Target: Asp23/Gls24 family envelope stress response protein

Target sequence: MEDNTMDFQNTDLRGGSLQISTEVIGKIARCAALEIDGVAEVSCGRQNKKLKDLLEASSIQSPVVVEMRDGTANITLNLMMSFGARIPAVAEKVQENVKNAVQNMTNVTVSRVNLVIAGLAETTAAEK

Starting minibinder: SLELEPGRVVFLMLRTDDDGNRVVTPYIEDENGEIRMRTYRFAKDDEESYMRFIRAVKRRFAQN

Here is the predicted structure of the unmutated complex.
Amino acid sequence: MEDNTMDFQNTDLRGGSLQISTEVIGKIARCAALEIDGVAEVSCGRQNKKLKDLLEASSIQSPVVVEMRDGTANITLNLMMSFGARIPAVAEKVQENVKNAVQNMTNVTVSRVNLVIAGLAETTAAEK
Amino acid sequence: SLELEPGRVVFLMLRTDDDGNRVVTPYIEDENGEIRMRTYRFAKDDEESYMRFIRAVKRRFAQN
Repeated sequence: MEDNTMDFQNTDLRGGSLQISTEVIGKIARCAALEIDGVAEVSCGRQNKKLKDLLEASSIQSPVVVEMRDGTANITLNLMMSFGARIPAVAEKVQENVKNAVQNMTNVTVSRVNLVIAGLAETTAAEK
Repeated sequence: SLELEPGRVVFLMLRTDDDGNRVVTPYIEDENGEIRMRTYRFAKDDEESYMRFIRAVKRRFAQN
């Protein structure tokens, strides 16, 4: 007999049998970060070979890393910030907005939002 | 006190630990291309030291 009160099999609701894709969480996190003034890109920026060795493995090639632990998400975002951005204020806004967006859209609890500032974006180009 | 190593900042990792302290890790490239990192912690209520440190880090970013 099916539960006819709600359809839990096809939605991202709480329930031990539902699995939300970390890719979906990452896309939500990326969009939420880009909403904040001062964030120019969600990007790993330029990487040299020595930096890759320090940051370990292929996971640093993704600008968004989502790790699930006991049903909670630990999210790491690589950002290019605008040159004029006030980094502490922008970072706090990004962390809050990403956490709220992921929790509201997916019902997944977010334990941490870590930021890697991969650089400062120039505003010299006409944005091509 | 809080001293940045010589060189350019190539990455800056920012996170908050379980106690609400701000944890900051600049990655600094020296003249030889060697990258070093060091983690600094700032109490949640010591905003001025954190802000001052972040400004120092920002000045060290590689800019074109």

All structures and binding effects here were predicted by computation, and none was measured experimentally.

## Step 1: L14Y+T16E

The L14Y+T16E variant was predicted to bind less strongly than the starting design. In the binder's first strand, Leu14 had paired backbones with target Leu115 and rested against target Ile117, while the Thr16 backbone hydrogen-bonded to target Arg112. The variant could not be placed reliably, leaving each substitution's share unclear.

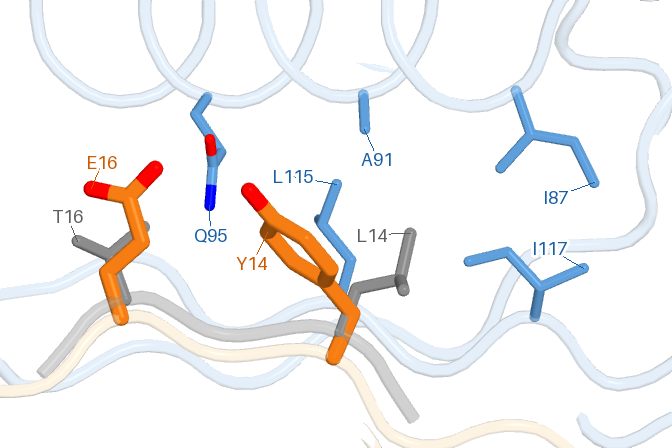
L14Y+T16E, with old side chains in gray, new ones in orange and target residues, including Leu115 and Ile117, in blue. The close-ups each come from a single predicted structure, whose polar contacts are dashed; the text goes by what most predictions agree on, which may be fewer bonds.

## Step 2: L14I

L14I made predicted binding weaker. Although isoleucine is also hydrophobic, no dependable binding arrangement emerged. Branching next to the backbone may fit poorly where the binder pairs with target Leu115.

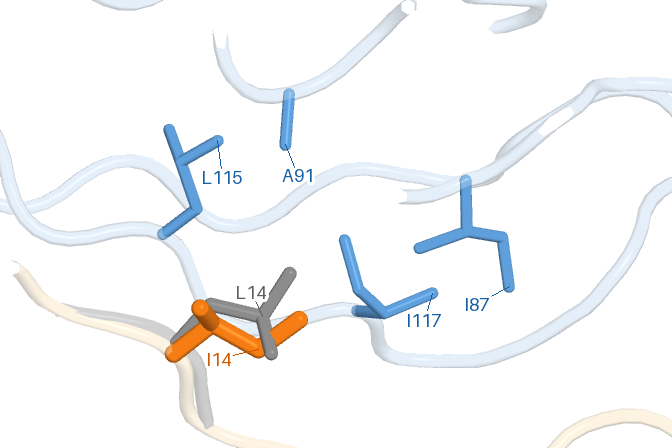
L14I superimposed on the earlier pose, near target Ile87, Ala91, Leu115 and Ile117.

## Step 3: K58E

Due to K58E, the modelled interaction was reinforced, and the variant became the running best. On the binder's helix, Lys58 had hydrogen-bonded to the backbone of target Phe83 and Ala85 and touched target Ile87 and Leu120. Glu58 instead bonded to the backbone of Ile87, against which binder Leu12 and Phe61 now also settled. A negative charge plausibly suits a site beside target Arg86.

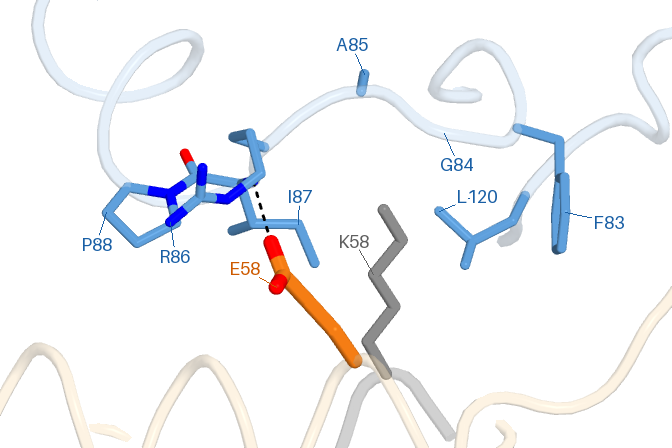
K58E beside target Phe83, Ala85, Arg86 and Ile87.

## Step 4: M13I

The M13I variant was predicted to bind about as strongly as the running best and was not kept. This binder strand position retained target Val116 but lost target Ile60, suggesting that the latter contact mattered little.

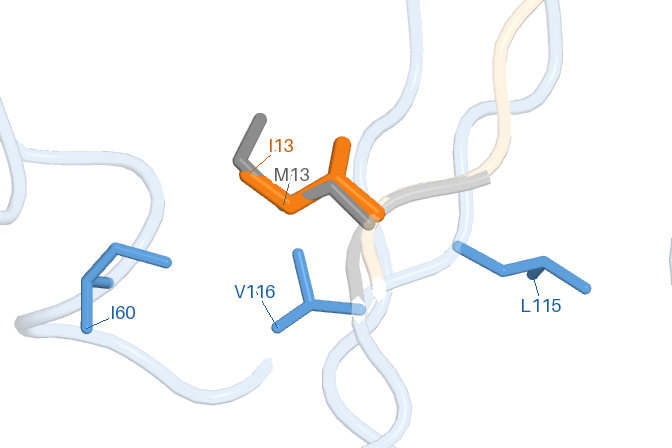
M13I with target Ile60, Leu115 and Val116.

## Step 5: L14T+A62L

L14T+A62L made computed binding much weaker. Binder Leu14 had paired with target Leu115, whereas Ala62, on the binder's helix, only grazed target Leu120. The variant had no trustworthy placement. Threonine branches like isoleucine, which casts suspicion on position 14, though A62L may have contributed.

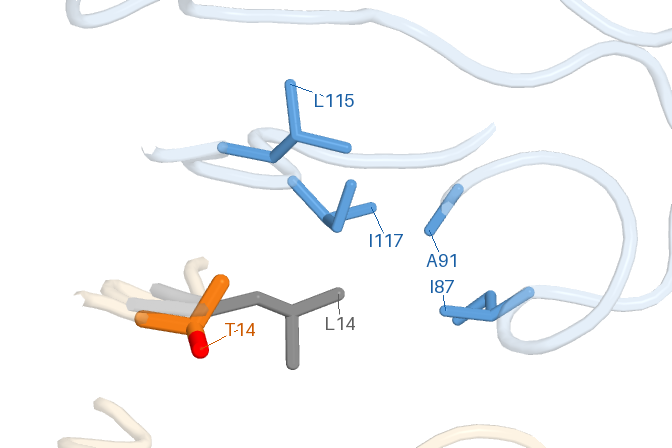
L14T near target Ile87, Ala91 and Leu115.

## Step 6: R15L+N64D

With R15L+N64D, the predicted interaction was essentially undisturbed, and neither substitution was retained. Binder Leu15 lay against target Asn114 as arginine had, and the binder's last residue lost only a glancing contact with target Glu122.

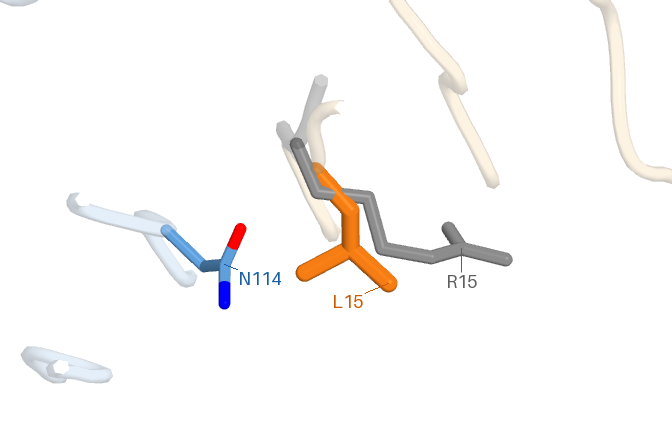
R15L beside target Asn114.

## Step 7: L14G

The L14G variant was predicted to bind far less strongly than the running best. No reliable complex emerged. Glycine could in principle still pair backbones with target Leu115, so the leucine side chain probably helped by filling space or steadying the strand.

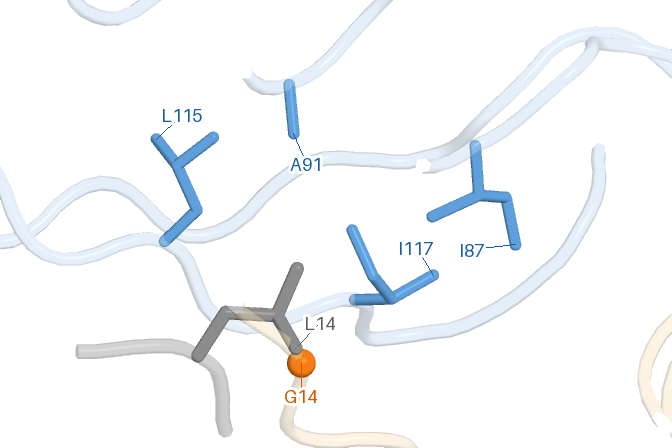
L14G near target Ala91, Leu115 and Ile117.

## Step 8: R15Y+Y27K

R15Y+Y27K made predicted binding much stronger, and both joined K58E in the running best. Binder Tyr15 kept target Asn114 and added target Arg112, perhaps because an aromatic ring offers arginine a broad face without repelling it. In the binder's second strand, Lys27 gave up the tyrosine's contacts with target Leu51 and Leu55, which binder Phe11 also lost. This step alone could not divide the credit.

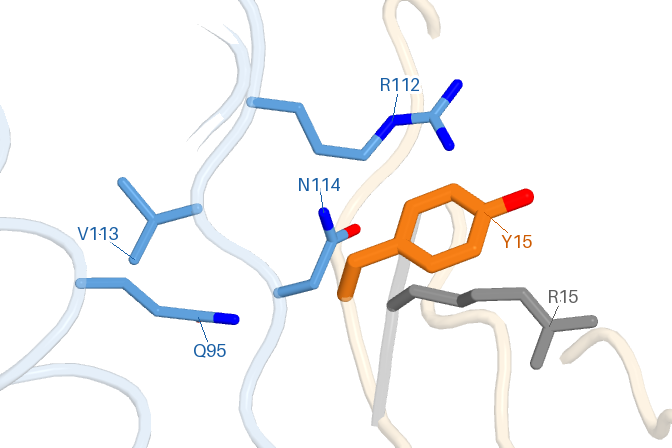
R15Y with target Arg112, Val113 and Asn114.

## Step 9: L14I+P26V

Due to L14I+P26V, the modelled interaction was severely undermined. Binder Ile14 kept the backbone pairing and gained a hydrogen bond to target Gln95, but lost leucine's packing against target Ala91 and Leu115. Binder Glu58 also lost a salt bridge to target Arg86. Position 26 had no persistent target contact either way, although replacing proline could have altered the binder's fold.

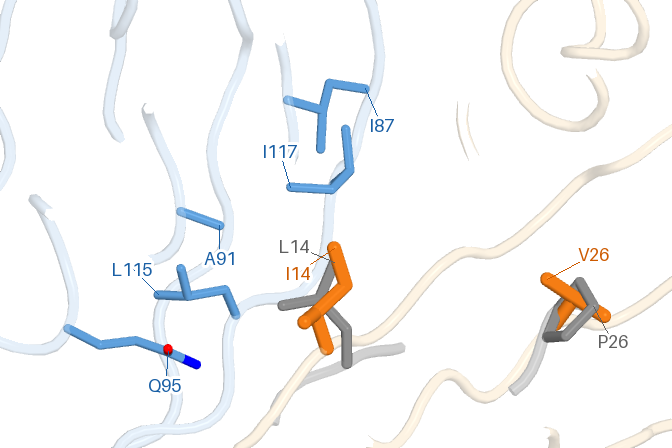
L14I+P26V near target Ala91, Gln95 and Leu115, with the old binder overlaid on the new pose.

## Step 10: Y50V+R55Q

The Y50V+R55Q variant was expected to bind far less strongly than the running best. On the binder's helix, the smaller Val50 still reached target Pro88, and Gln55 removed a positive charge near target Arg86. However, binder Glu58 lost both its salt bridge and its hydrogen bond to target Ile87, which may have outweighed any relief from repulsion.

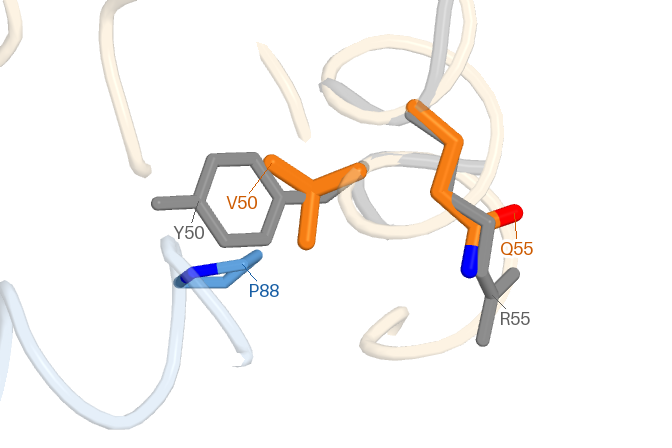
Y50V+R55Q with target Pro88, the old binder overlaid on the new pose.

## Step 11: L12W+L14V

L12W+L14V made computed binding much weaker. Binder Leu12 and Leu14 had paired with target Ile117 and Leu115, resting their side chains on target Ile87 and Ala91. The variant could not be positioned with confidence, so tryptophan's bulk and valine's branching remained only possible causes.

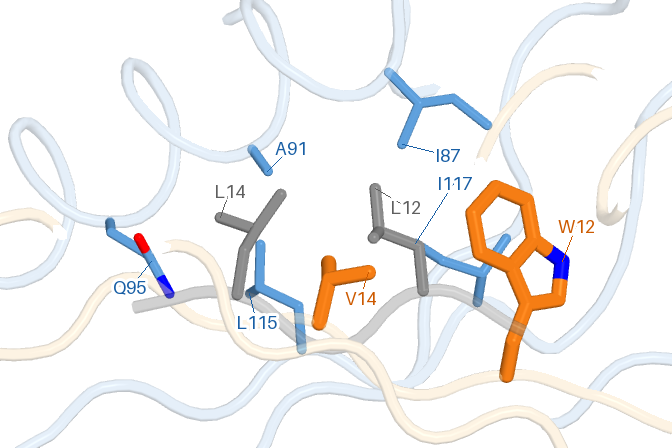
L12W+L14V near target Ile87, Ala91, Leu115 and Ile117.

## Step 12: Y15R+I54M

Due to Y15R+I54M, the predicted interaction was undermined. Restoring the binder's Arg15 removed the contact with target Arg112, while Met54 touched target Ile87 and Pro88 as isoleucine had. The lost ring seemed the likelier cause, though binder Leu12, Met13 and Phe61 also shed contacts.

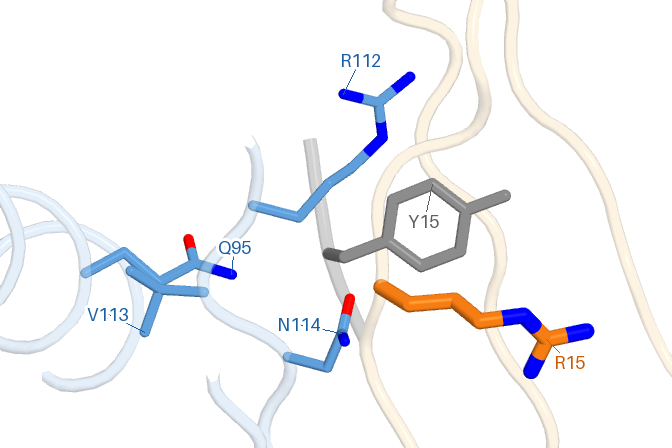
Y15R beside target Arg112 and Asn114.

## Step 13: Y15E

The Y15E variant was predicted to bind less strongly than the running best. Binder Glu15 kept target Asn114 but no longer lay against target Arg112. New polar bonds from binder Thr16 and Asp18 to that arginine apparently did not make up for the ring.

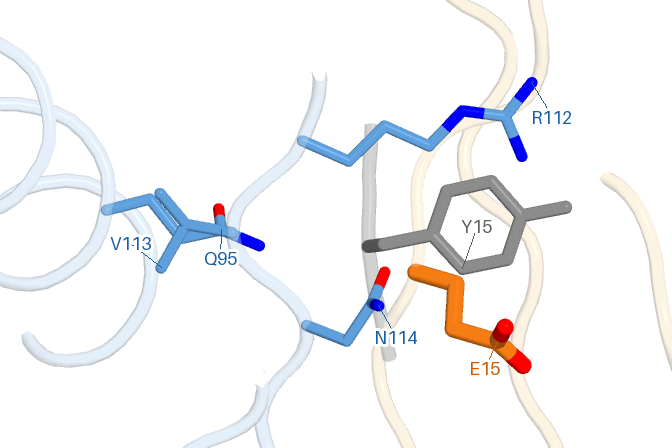
Y15E beside target Arg112 and Asn114.

## Step 14: I54M

I54M made no appreciable difference to modelled binding and was not kept. Either hydrophobic side chain covered target Ile87 and Pro88. This pointed to Y15R as the source of the loss in step 12.

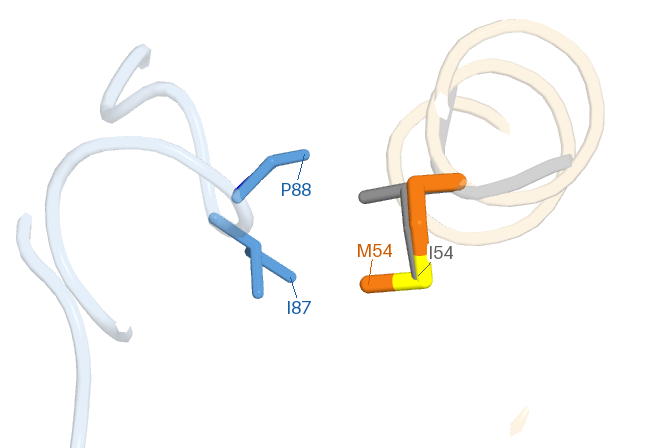
I54M against target Ile87 and Pro88, with the old binder overlaid on the new pose.

## Step 15: M51E+I54W

With M51E+I54W, the computed interaction was undermined. Binder Glu51 lost methionine's contact with target Pro88. Trp54 still met target Ile87 and Pro88, but binder Leu12 left Ile87 and binder Glu58 lost its salt bridge. Lost hydrophobic cover, crowding by tryptophan or both could have been responsible.

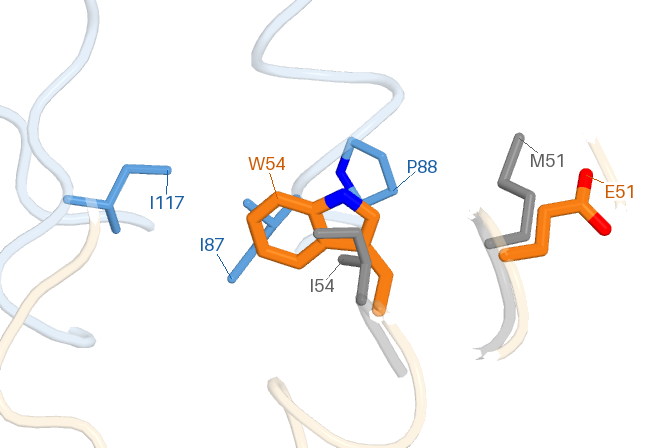
M51E+I54W near target Ile87 and Pro88, with the old binder overlaid on the new pose.

## Step 16: M13I+F61M

The M13I+F61M variant was predicted to bind more strongly than the running best and replaced it. Binder Ile13 only brushed target Val116, where methionine had packed. On the binder's helix, Met61 kept target Ile117, Ala118 and Gly119 but lost Ile87 and Leu120. These contacts did not explain the gain. M13I had been neutral in step 4, hinting at F61M, but in a different background.

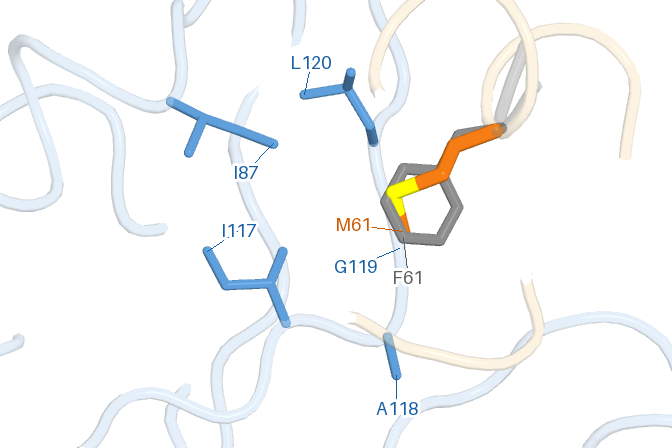
F61M near target Ile117, Ala118 and Gly119, with the old binder overlaid on the new pose.

## Step 17: I54E+E58Q

I54E+E58Q made predicted binding much weaker. Binder Glu54 put a charge against the hydrophobic target residues Ile87 and Pro88. Neutral Gln58 lost the salt bridge to target Arg86, and its hydrogen bond moved from target Ile87 to Ala85. Either change could have been costly.

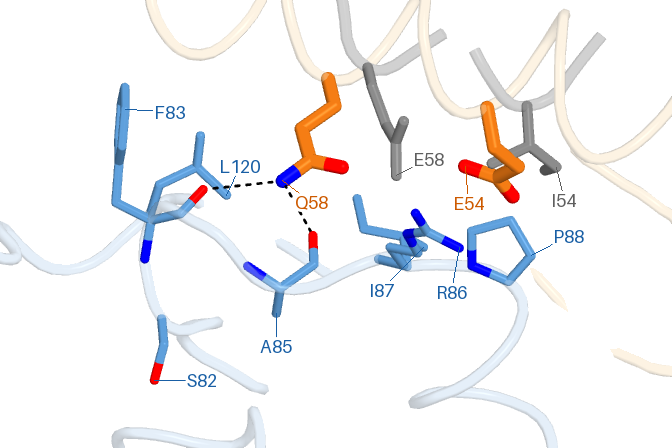
I54E+E58Q with target Ala85, Arg86, Ile87 and Pro88.

## Step 18: F11A+L14M

Due to F11A+L14M, the modelled interaction was reinforced, and both substitutions were kept. Binder Met14 preserved the backbone pairing and nestled against target Ile87, Ala91 and Leu115, where a flexible, unbranched side chain may fit well. Binder Ala11 only skimmed target Val116 and Ala118, which phenylalanine had covered, while binder Ile13 settled onto Val116. Neither substitution was tested alone.

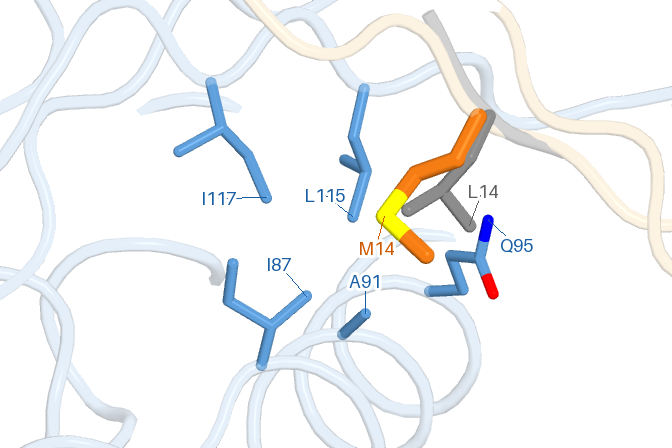
L14M with target Ile87, Ala91 and Leu115.

## Final design

The best design overall carried F11A+M13I+L14M+R15Y+Y27K+K58E+F61M and was predicted to bind far more strongly than the start, with a confidently modelled interface.

Final sequence: SLELEPGRVVALIMYTDDDGNRVVTPKIEDENGEIRMRTYRFAKDDEESYMRFIRAVERRMAQN

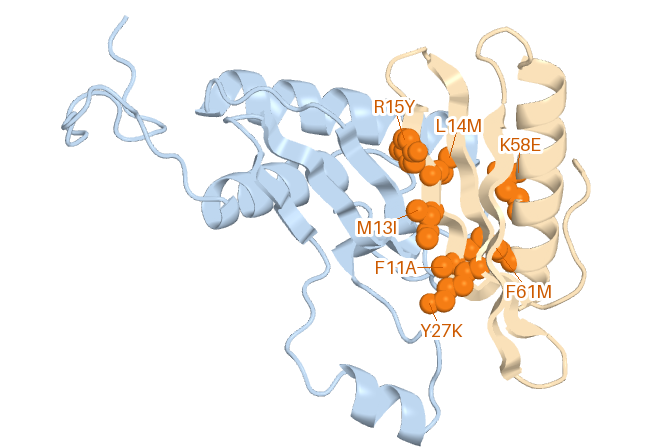
The final complex, with the target pale blue, the binder pale orange and side chains that differ from the start as orange spheres.

## What the target wants

The predictions favored a binder strand that pairs with target Ile117 and Leu115 through positions 12 and 14. They favored leucine at 12, leucine or methionine at 14, and tyrosine at 15 against target Arg112 and Asn114. Position 13 accepted methionine or isoleucine, and the rings at 11 and 27 appeared dispensable.

On the binder's helix, the favored designs covered target Pro88 with Tyr50, Met51 and a medium-sized hydrophobic residue at 54, which also met target Ile87. They placed Glu58 by target Arg86 and the Ile87 backbone, and Met61 by target Gly119 and Leu120.

The predictions argued against glycine or isoleucine at binder position 14, glutamate or arginine at 15, and lysine at 58. On evidence from paired substitutions only, they also disfavored valine, threonine or tyrosine at 14, tryptophan at 12 or 54, glutamate at 51 or 54, glutamine at 58, and Y50V+R55Q.